# Side-chain swaps in a minibinder against a cytochrome P460 domain

The target was a cytochrome P460 domain-containing protein from Pseudomonadota.

Target sequence: MPYFRTGLVVLVTLLMSYPTVAQDTPPSEGSALFQWLKSGSYKEWVHESKAHKSAGPHPSAVIAYLNDSLNESLNSGAATHPAGSAAVKELFNPSGELSGWAVSIKTQEDSAAGNGWYWYEILGTEENSRVVADGNGVPLCFGCHTPGNDFVLIPHPLK

Starting binder sequence: QKLSEKDAKKMMESLKSLVQILVKEIKEDDLDDDFQEFIRNYIRYIAQQVDIEKVIEFMEEVFEDFENEGEDIETIEEAIEEIVEIFLELGNQ

The two are predicted to dock like this:
């Protein structure tokens, strides 16, 4: 009996020694993010019901996905979003096929005039596809996003 | 729809970043089709908010900024011409 209880405590302790990584916050690094996107890790997030034409510079059609942190922040009417807030846009070509991703991740609570957001955009679904943004405070990205609610242009509530 | 004048100006000023990328791409290699399509969509979005006359005025400032930073004049001109040509094409639609 003592060895079974001692073994159970060790097993519980080992399980507790692994930190639980927040799955709602994507990695803010281009190589890890691409693998995270390719695996479909965002697919359970609340999202738009169907692809629609983007008002902005993204290709033909998009579907926006919001993690819980960003969705709750937008629902509350917050003027700024907490660190860990994230959006993923799936990008579709005219044939309706997935043709890339655009990602924004709030890496700190202070927006710092756009520098508090990590921006990533890839124009394809292969590892060697054209990457047009990969970094914090990419002026190409936050310049167009300036009119958004703390740089978020996605209409809310989602449809 | 139409942004405030302040927001539209900030959106236009992001074109400096596009020029910076184009200067690099021209110097190193030819632009690929995917990136050219991205550039067209980028400019289409800005063209909804800002008149080409204001864009040309801003490109003169951008030209001077990159020239003062030591960039090759011909490369700066090529990058700016690419952007302005796309604005003009969209205005004919």
């Amino acid at each position: 009996m003592p060895y079974f209880r001692t073994g159970l405590v060790v097993l519980v302790t080992l399980l507790m020694s692994y930190p639980t990584v927040a799955q709602d916050t994507p990695p803010s690094e281009g190589s890890a993010l691409f693998q995270w996107l390719k695996s479909g890790s965002y697919k359970e997030w609340v999202h738009e019901s169907k692809a629609h034409k983007s008002a902005g510079p993204h290709p033909s059609a998009v579907i926006a996905y919001l993690n819980d942190s960003l969705n709750e922040s937008l629902n509350s009417g917050a003027a700024t979003h907490p660190a860990g807030s994230a959006a993923v846009k799936e990008l579709f070509n005219p044939s309706g096929e997935l043709s890339g991703w655009a990602v924004s991740i709030k890496t700190q609570e202070d927006s710092a005039a756009g520098n508090g957001w990590y921006w990533y955009e890839i124009l394809g679904t292969e590892e060697n596809s054209r990457v047009v943004a990969d970094g914090n405070g990419v002026p190409l990205c936050f310049g167009c996003h300036t009119p958004g609610n703390d740089f978020v242009l996605i209409p809310h509530p989602l449809k | 729809q139409k942004l405030s004048e302040k927001d539209a100006k900030k959106m236009m000023e992001s074109l400096k970043s596009l020029v910076q990328i184009l200067v690099k791409e021209i110097k190193e290699d030819d632009l690929d089709d995917d990136f050219q399509e991205f550039i067209r969509n980028y400019i289409r979005y800005i063209a909804q908010q800002v008149d080409i006359e204001k864009v040309i005025e801003f490109m003169e400032e951008v030209f001077e900024d990159f020239e003062n930073e030591g960039e090759d004049i011909e490369t700066i001109e090529e990058a700016i011409e690419e952007i302005v040509e796309i604005f003009l094409e969209l205005g004919n639609q």

Every structure and binding outcome described here was predicted by computation rather than measured.

## Variant 1: p.Ser14Ala, p.Tyr42Lys and p.Glu61Lys

This variant was predicted to bind better than the starting design and became the baseline. In the binder's first helix, Ser14 had rested on target Gly143, and the less polar alanine also reached Leu140. In the second helix, Tyr42 had lain against target Pro57, Leu140 and Cys144, hydrogen-bonding to the Leu140 backbone. Lysine instead bonded to the Pro57 backbone and formed a salt bridge with target Glu121. Position 61, in the third helix, made no lasting contact either way. The new charge pair and the added nonpolar contact were both plausible contributors.

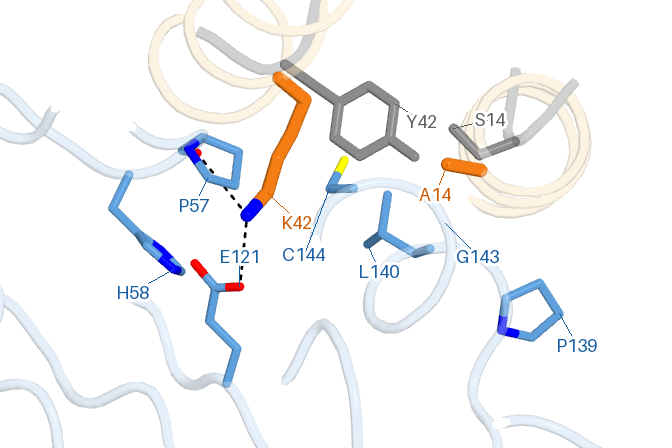
The p.Tyr42Lys and p.Ser14Ala swaps near target Pro57, Glu121, Leu140 and Gly143, with old side chains gray, new ones orange and target residues blue. Each close-up shows one of several predicted models, with close polar atoms joined by dashes; the description keeps to bonds found in a majority of the models.

## Variant 2: p.Glu25Gln, p.Asp34Gln and p.Tyr45Trp

Predicted affinity fell, so the baseline stayed. Binder Glu25, in the first helix, traded its salt bridge with target Arg130 for a neutral hydrogen bond. In the second helix, Gln34 gained a bond to the target's Leu123 backbone. Trp45 covered target Gly56, Pro57 and Cys144 as tyrosine had, but lacked its bond to the Cys144 backbone. Binder Lys42 also lost its backbone bond to target Pro57. The lost polar interactions may have outweighed the new one.

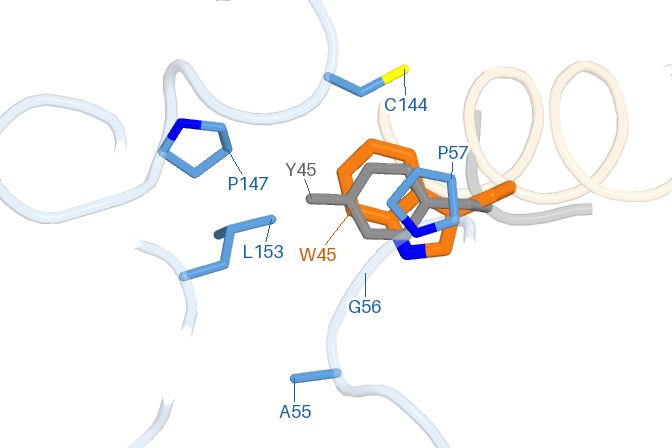
The p.Tyr45Trp swap beside target Gly56, Pro57 and Cys144.

## Variant 3: p.Lys10Asn

Predicted binding was essentially unchanged, and the swap was not kept. Lys10, in the binder's first helix, had leaned on target Thr146. Asparagine added a hydrogen bond to that residue and touched Phe142. A new hydrogen bond often only replaces one with water, which could explain the lack of benefit.

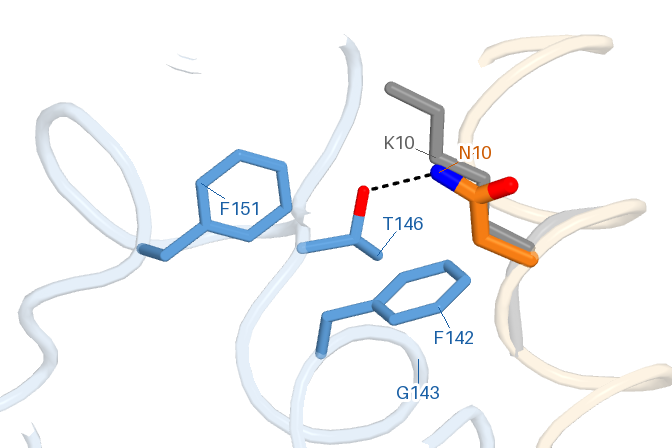
The p.Lys10Asn swap beside target Phe142 and Thr146.

## Variant 4: p.Asp32Pro, p.Lys42Arg and p.Tyr45Lys

The variant underperformed badly in silico and was dropped. No reliable complex emerged, leaving only the old contacts to interpret. Proline removed the charge that binder loop residue Asp32 had paired with target Arg130. Arg42 kept a positive charge in a bulkier form, while Lys45 replaced the ring covering target Gly56, Pro57 and Cys144. Any of these could have disturbed the fit.

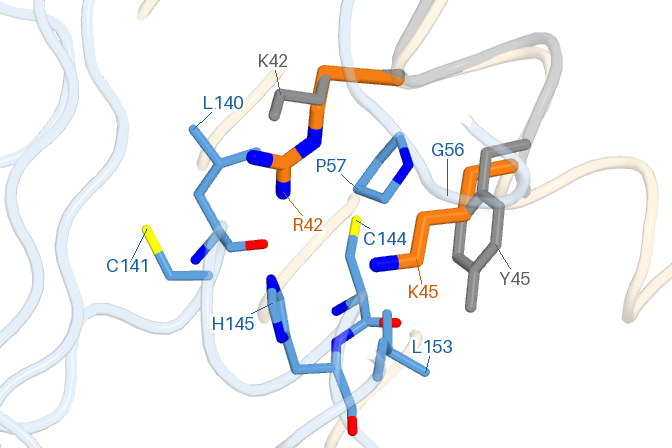
The p.Tyr45Lys and p.Lys42Arg swaps, overlaid on the earlier design's pose, near target Gly56, Pro57 and Cys144.

## Variant 5: p.Glu25His

With this swap alone, the binder was predicted to bind worse, and the baseline held. Histidine touched and hydrogen-bonded to target Arg130, but the glutamate's salt bridge was gone. As with glutamine earlier, a neutral partner seemed a poor substitute for an acid here.

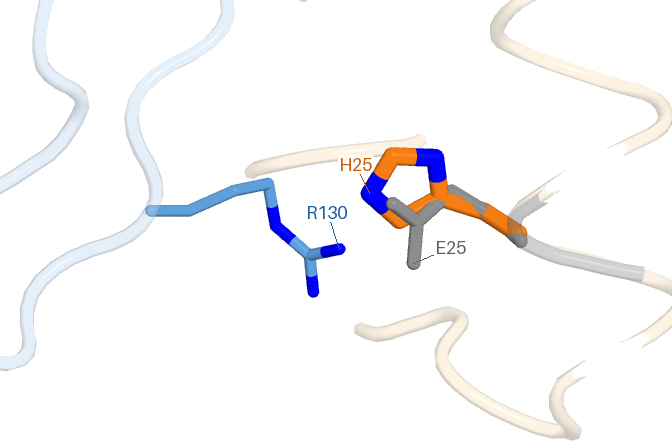
The p.Glu25His swap beside target Arg130.

## Variant 6: p.Ala14Ser, p.Leu18Glu and p.Asp30Asn

Predicted affinity fell sharply, with no dependable binding geometry, and the swaps were discarded. Binder Ala14 and Leu18 had both contacted target Leu140 from the first helix, while loop residue Asp30 had formed a salt bridge with target Arg130. Serine had been tolerated at position 14 in the starting design. A charged Glu18 facing a hydrophobic leucine was therefore a likelier problem, perhaps compounded by neutralizing Asp30.

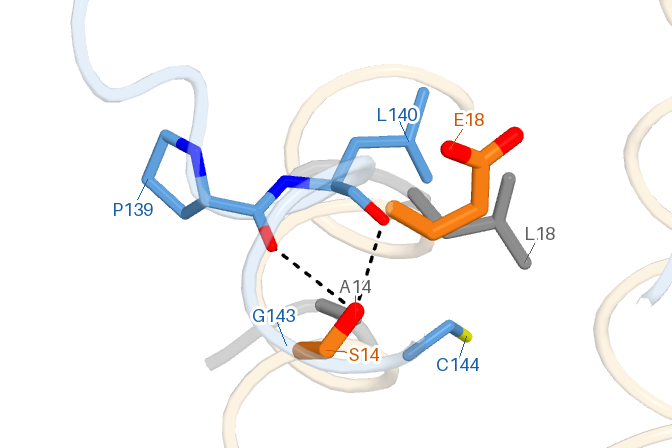
The p.Ala14Ser and p.Leu18Glu swaps near target Leu140 and Gly143.

## Variant 7: p.Glu13Tyr, p.Phe35Tyr and p.Asn41Ile

This combination underperformed the baseline in silico and was set aside. Position 13, in the binder's first helix, only grazed target Pro139 before and after. In the second helix, Tyr35 kept phenylalanine's contact with target Arg130 and added Val132. Ile41 spread across target Pro57, His58 and Pro59, where asparagine had met only His58. These broader contacts did not explain the decline.

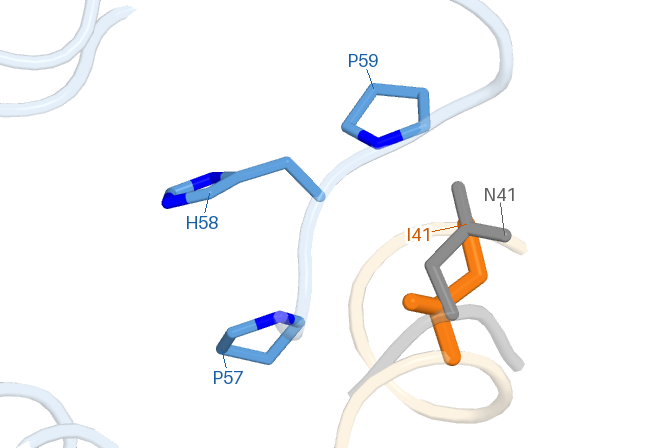
The p.Asn41Ile swap beside target Pro57, His58 and Pro59.

## Variant 8: p.Asp7Ala, p.Asp32Ser and p.Tyr45Glu

The binder was predicted to bind far worse, with no credible placement on the target, so the baseline remained. Alanine shortened binder Asp7, which had touched target Thr146 from the first helix. Ser32 lacked the charge to pair with target Arg130, and Glu45 put an acid where a ring had covered a largely nonpolar patch. As in variant 4, positions 32 and 45 changed together, so their effects could not be separated.

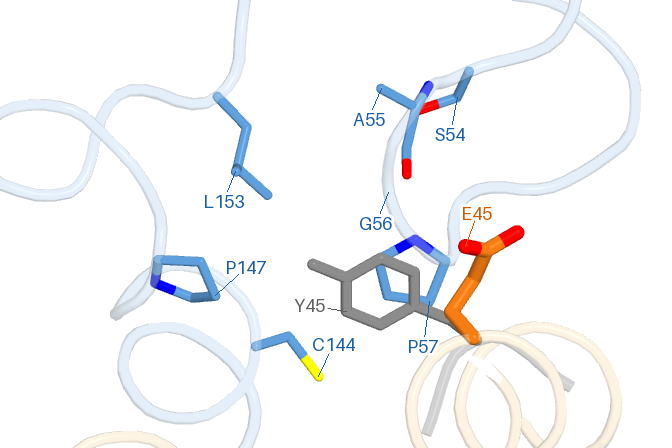
The p.Tyr45Glu swap near target Gly56, Pro57 and Cys144.

## Variant 9: p.Asp7Leu, p.Lys42Asn and p.Arg44His

A steep fall in predicted affinity ruled this variant out, and its binding mode was unresolved. Leu7 placed a purely nonpolar side chain at the position facing target Thr146. Binder Arg44, in the second helix, had made no consistent contact. The shorter, uncharged Asn42 could not reproduce lysine's salt bridge with target Glu121, a plausible but unproven cause.

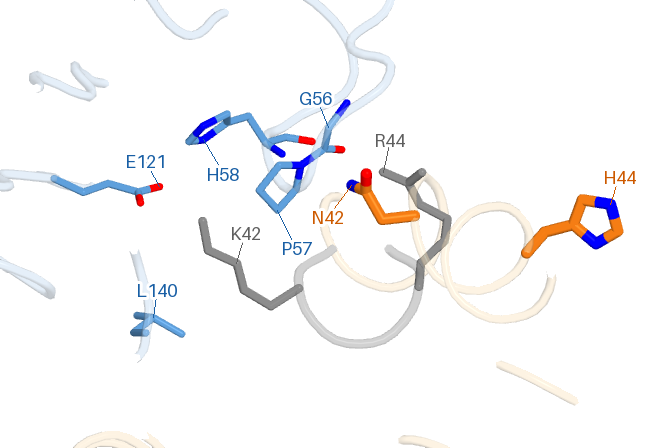
The p.Lys42Asn and p.Arg44His swaps, overlaid on the earlier design's pose, near target Pro57, His58 and Glu121.

## Variant 10: p.Asp7Glu, p.Met11Arg and p.Ile21Arg

These swaps were predicted to bind much worse and were not retained. No trustworthy complex was obtained. Glu7 merely lengthened the acid facing target Thr146. Farther along the binder's first helix, Met11 had nestled against target Cys144 and Pro147, and Ile21 had brushed Val132 and Leu140. Bulky, charged arginines probably suited these nonpolar surroundings poorly.

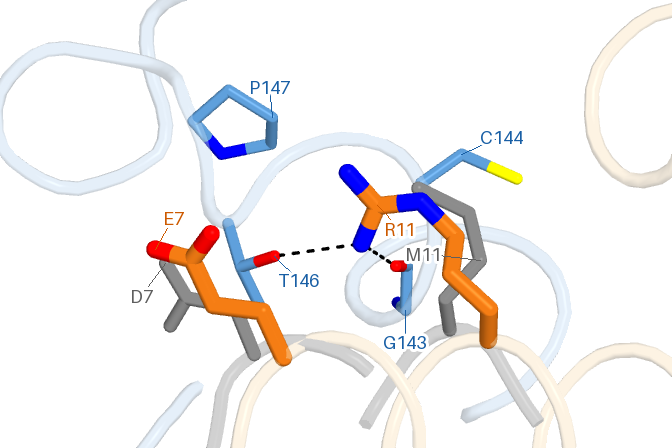
The p.Met11Arg and p.Asp7Glu swaps near target Cys144, Thr146 and Pro147.

## Variant 11: p.Lys10Asn, p.Glu13Gly and p.Tyr45Trp

This variant outperformed the baseline in silico and replaced it. Binder Asn10 again met target Phe142 and bonded to Thr146, which now also formed a hydrogen bond with binder Asp7. Gly13, like the glutamate, scarcely reached target Pro139. Trp45 preserved tyrosine's contacts, this time including the bond to the target's Cys144 backbone, and extended to Ala55 and Leu153.

Since p.Lys10Asn alone had made no difference, the larger ring was an appealing explanation, although Gly13 or the combination could have mattered. Tryptophan had also appeared in variant 2, with different companion swaps and a narrower footprint, so its value may have depended on context.

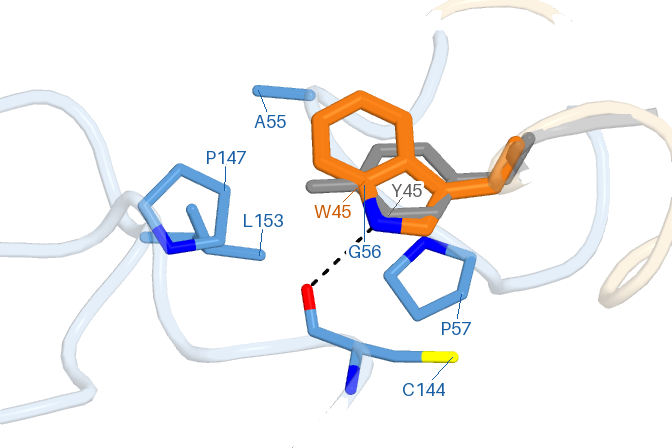
The p.Tyr45Trp swap among target Ala55, Gly56, Pro57, Cys144 and Leu153.

## Variant 12: p.Phe35Leu, p.Asn41Asp and p.Ile46Phe

Predicted affinity dropped a long way, and variant 11 remained the baseline. All three swaps lay in the binder's second helix. Leu35 still touched target Arg130 and Phe46 still touched Cys144, but Asp41 gave up the His58 contact and only skimmed Pro59. Elsewhere, binder Asp7 lost its bond to target Thr146, Met11 left Cys144, and Phe38 left Glu121. Such scattered losses suggested that the helices sat less snugly.

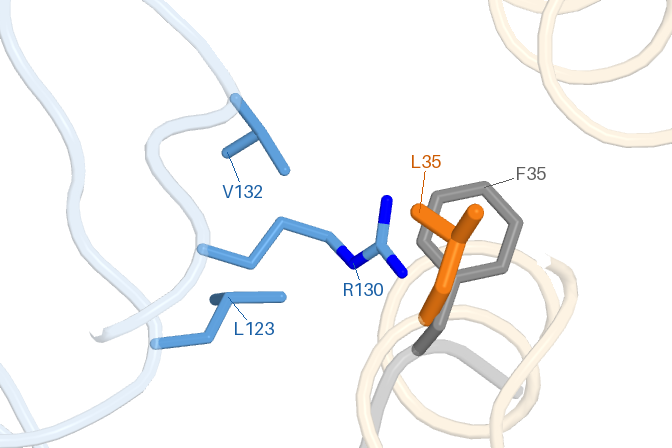
The p.Phe35Leu swap near target Leu123, Arg130 and Val132.

## Variant 13: p.Ala14Glu, p.Asp32Lys and p.Trp45Phe

In silico, this variant greatly underperformed, yielded no convincing complex and was rejected. Glu14 brought bulk and charge to where alanine had fitted against target Leu140 and Gly143. Lys32 turned an attraction to target Arg130 into a likely repulsion. Phe45 remained aromatic, but was smaller than tryptophan and had no side-chain donor for a hydrogen bond. Each was a possible liability.

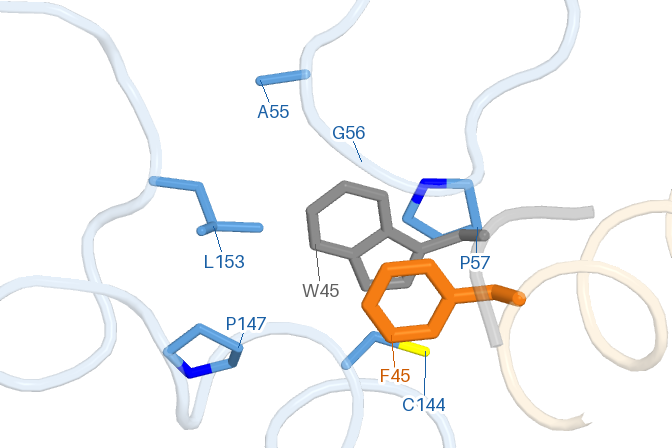
The p.Trp45Phe swap near target Ala55, Pro57, Cys144 and Leu153.

## Variant 14: p.Asp7His, p.Asn10Met and p.Leu18Ile

The result was predicted to bind far worse, leaving the baseline in place. Binder His7 bonded to the backbone of target Thr146. Met10 lost asparagine's hydrogen bond to Thr146 but reached target Phe151, and Ile18 stayed on Leu140. Meanwhile, binder Ala14 came away from target Leu140 and Gly143, and Ser17 from Pro139. The new side chains may have displaced the middle of the first helix.

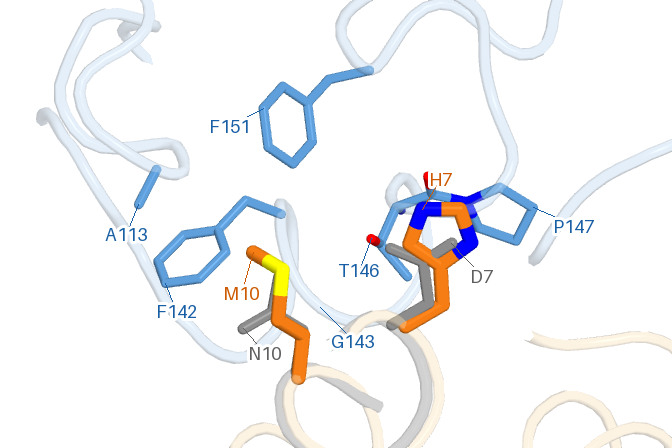
The p.Asn10Met and p.Asp7His swaps near target Phe142, Thr146 and Phe151.

## Variant 15: p.Leu3Phe, p.Met11Phe and p.Ser17Asn

Predicted affinity held about level, and the baseline was kept. Near the binder's N terminus, Phe3 lost leucine's faint contact with target Pro147. Phe11 added target Gly143 and Thr146 to methionine's contacts, while Asn17 reproduced serine's contacts with target Pro139 and Leu140, including the Leu140 backbone bond. Binder Asp7 lost its bond to target Thr146, so gains and losses may have cancelled.

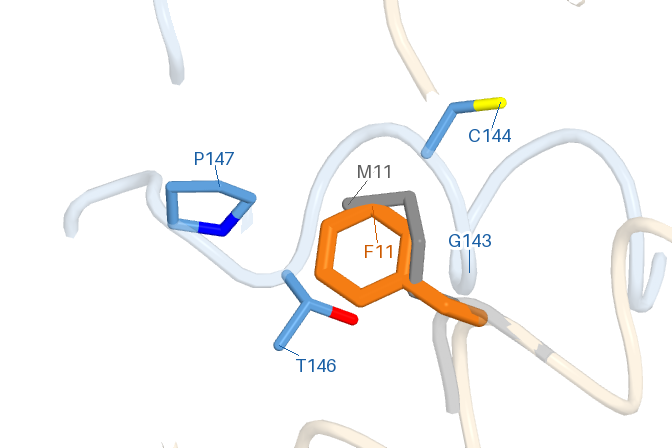
The p.Met11Phe swap beside target Gly143, Cys144, Thr146 and Pro147.

## Variant 16: p.Gln49Phe

Predicted affinity rose, and this variant became the baseline. Gln49, in the binder's second helix, had made no persistent contact, whereas phenylalanine settled against target Pro147. Aromatic faces pair well with proline rings, so this added contact probably explained the gain from the lone swap.

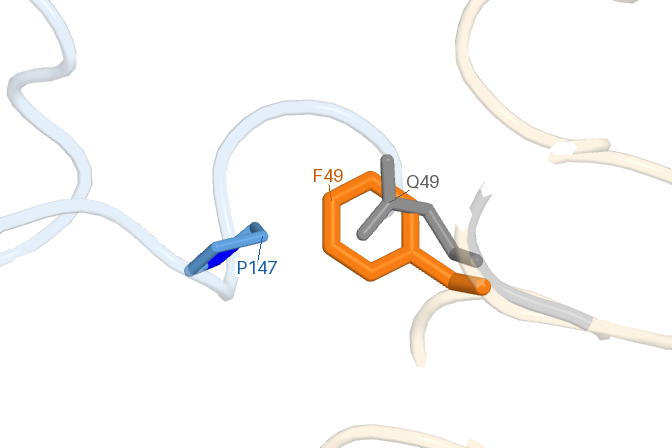
The p.Gln49Phe swap beside target Pro147.

## Variant 17: p.Ser17Gly, p.Asp30Lys and p.Asp34Gln

This variant performed on a par with the baseline in silico and was not adopted. Binder Gly17 lost serine's bond to the target's Leu140 backbone and kept only slight contact with Pro139 and Leu140. Lys30 retained a backbone hydrogen bond to target Arg130 but lost the salt bridge. Gln34, where aspartate had hardly reached target Leu123, bonded to that residue's backbone and to Arg130, perhaps compensating.

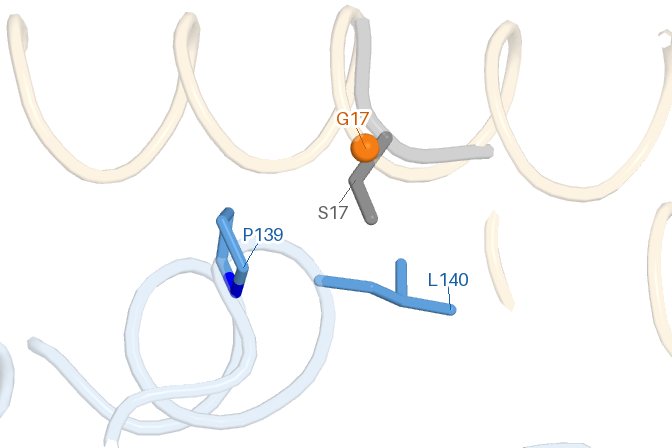
The p.Ser17Gly swap beside target Pro139 and Leu140.

## The resulting design

Variant 16 was the best overall, carrying p.Lys10Asn, p.Glu13Gly, p.Ser14Ala, p.Tyr42Lys, p.Tyr45Trp, p.Gln49Phe and p.Glu61Lys. It was predicted to bind far better than the starting design, with a confidently modelled interface.

Final binder sequence: QKLSEKDAKNMMGALKSLVQILVKEIKEDDLDDDFQEFIRNKIRWIAQFVDIEKVIEFMEKVFEDFENEGEDIETIEEAIEEIVEIFLELGNQ

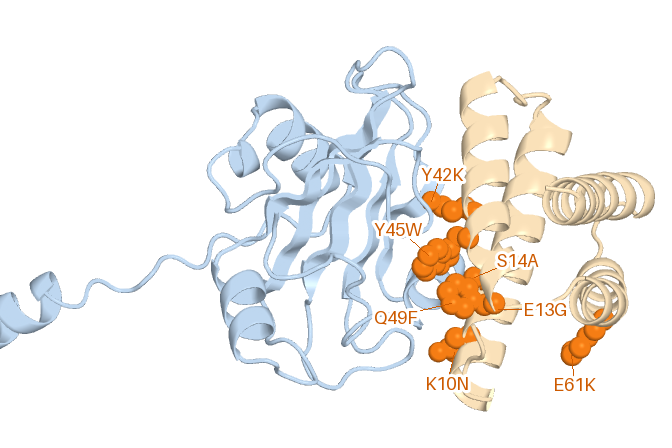
The final complex, with the target pale blue, the binder pale orange and side chains that differ from the start as orange spheres.

## What this target wanted from a binder

The predictions favored a largely nonpolar core formed by the binder's first two helices. Small Ala14 fitted against target Leu140 and Gly143, with Leu18 and Phe38 also on Leu140, and Met11 and Ile46 on Cys144. Position 11 appeared to tolerate phenylalanine too. Aromatic rings were favored at binder position 45, spanning target Ala55 to Pro57, Cys144 and Leu153, and at position 49, against Pro147.

Around this core, the predictions favored complementary polar groups: binder Lys42 opposite target Glu121, Asp7 and Asn10 by Thr146, and acids at positions 25 and 32 facing Arg130. The acid at position 30 seemed more dispensable. Only the preferences for Glu25 and Phe49 were supported by single swaps, and the rest were inferred from combinations and contacts.

The combinations that fared worst in the predictions suggested avoiding charges at binder positions 11, 14, 18, 21 and 45, the loss of Asp32 or Lys42, and swaps that loosened the first helix's hold on the target.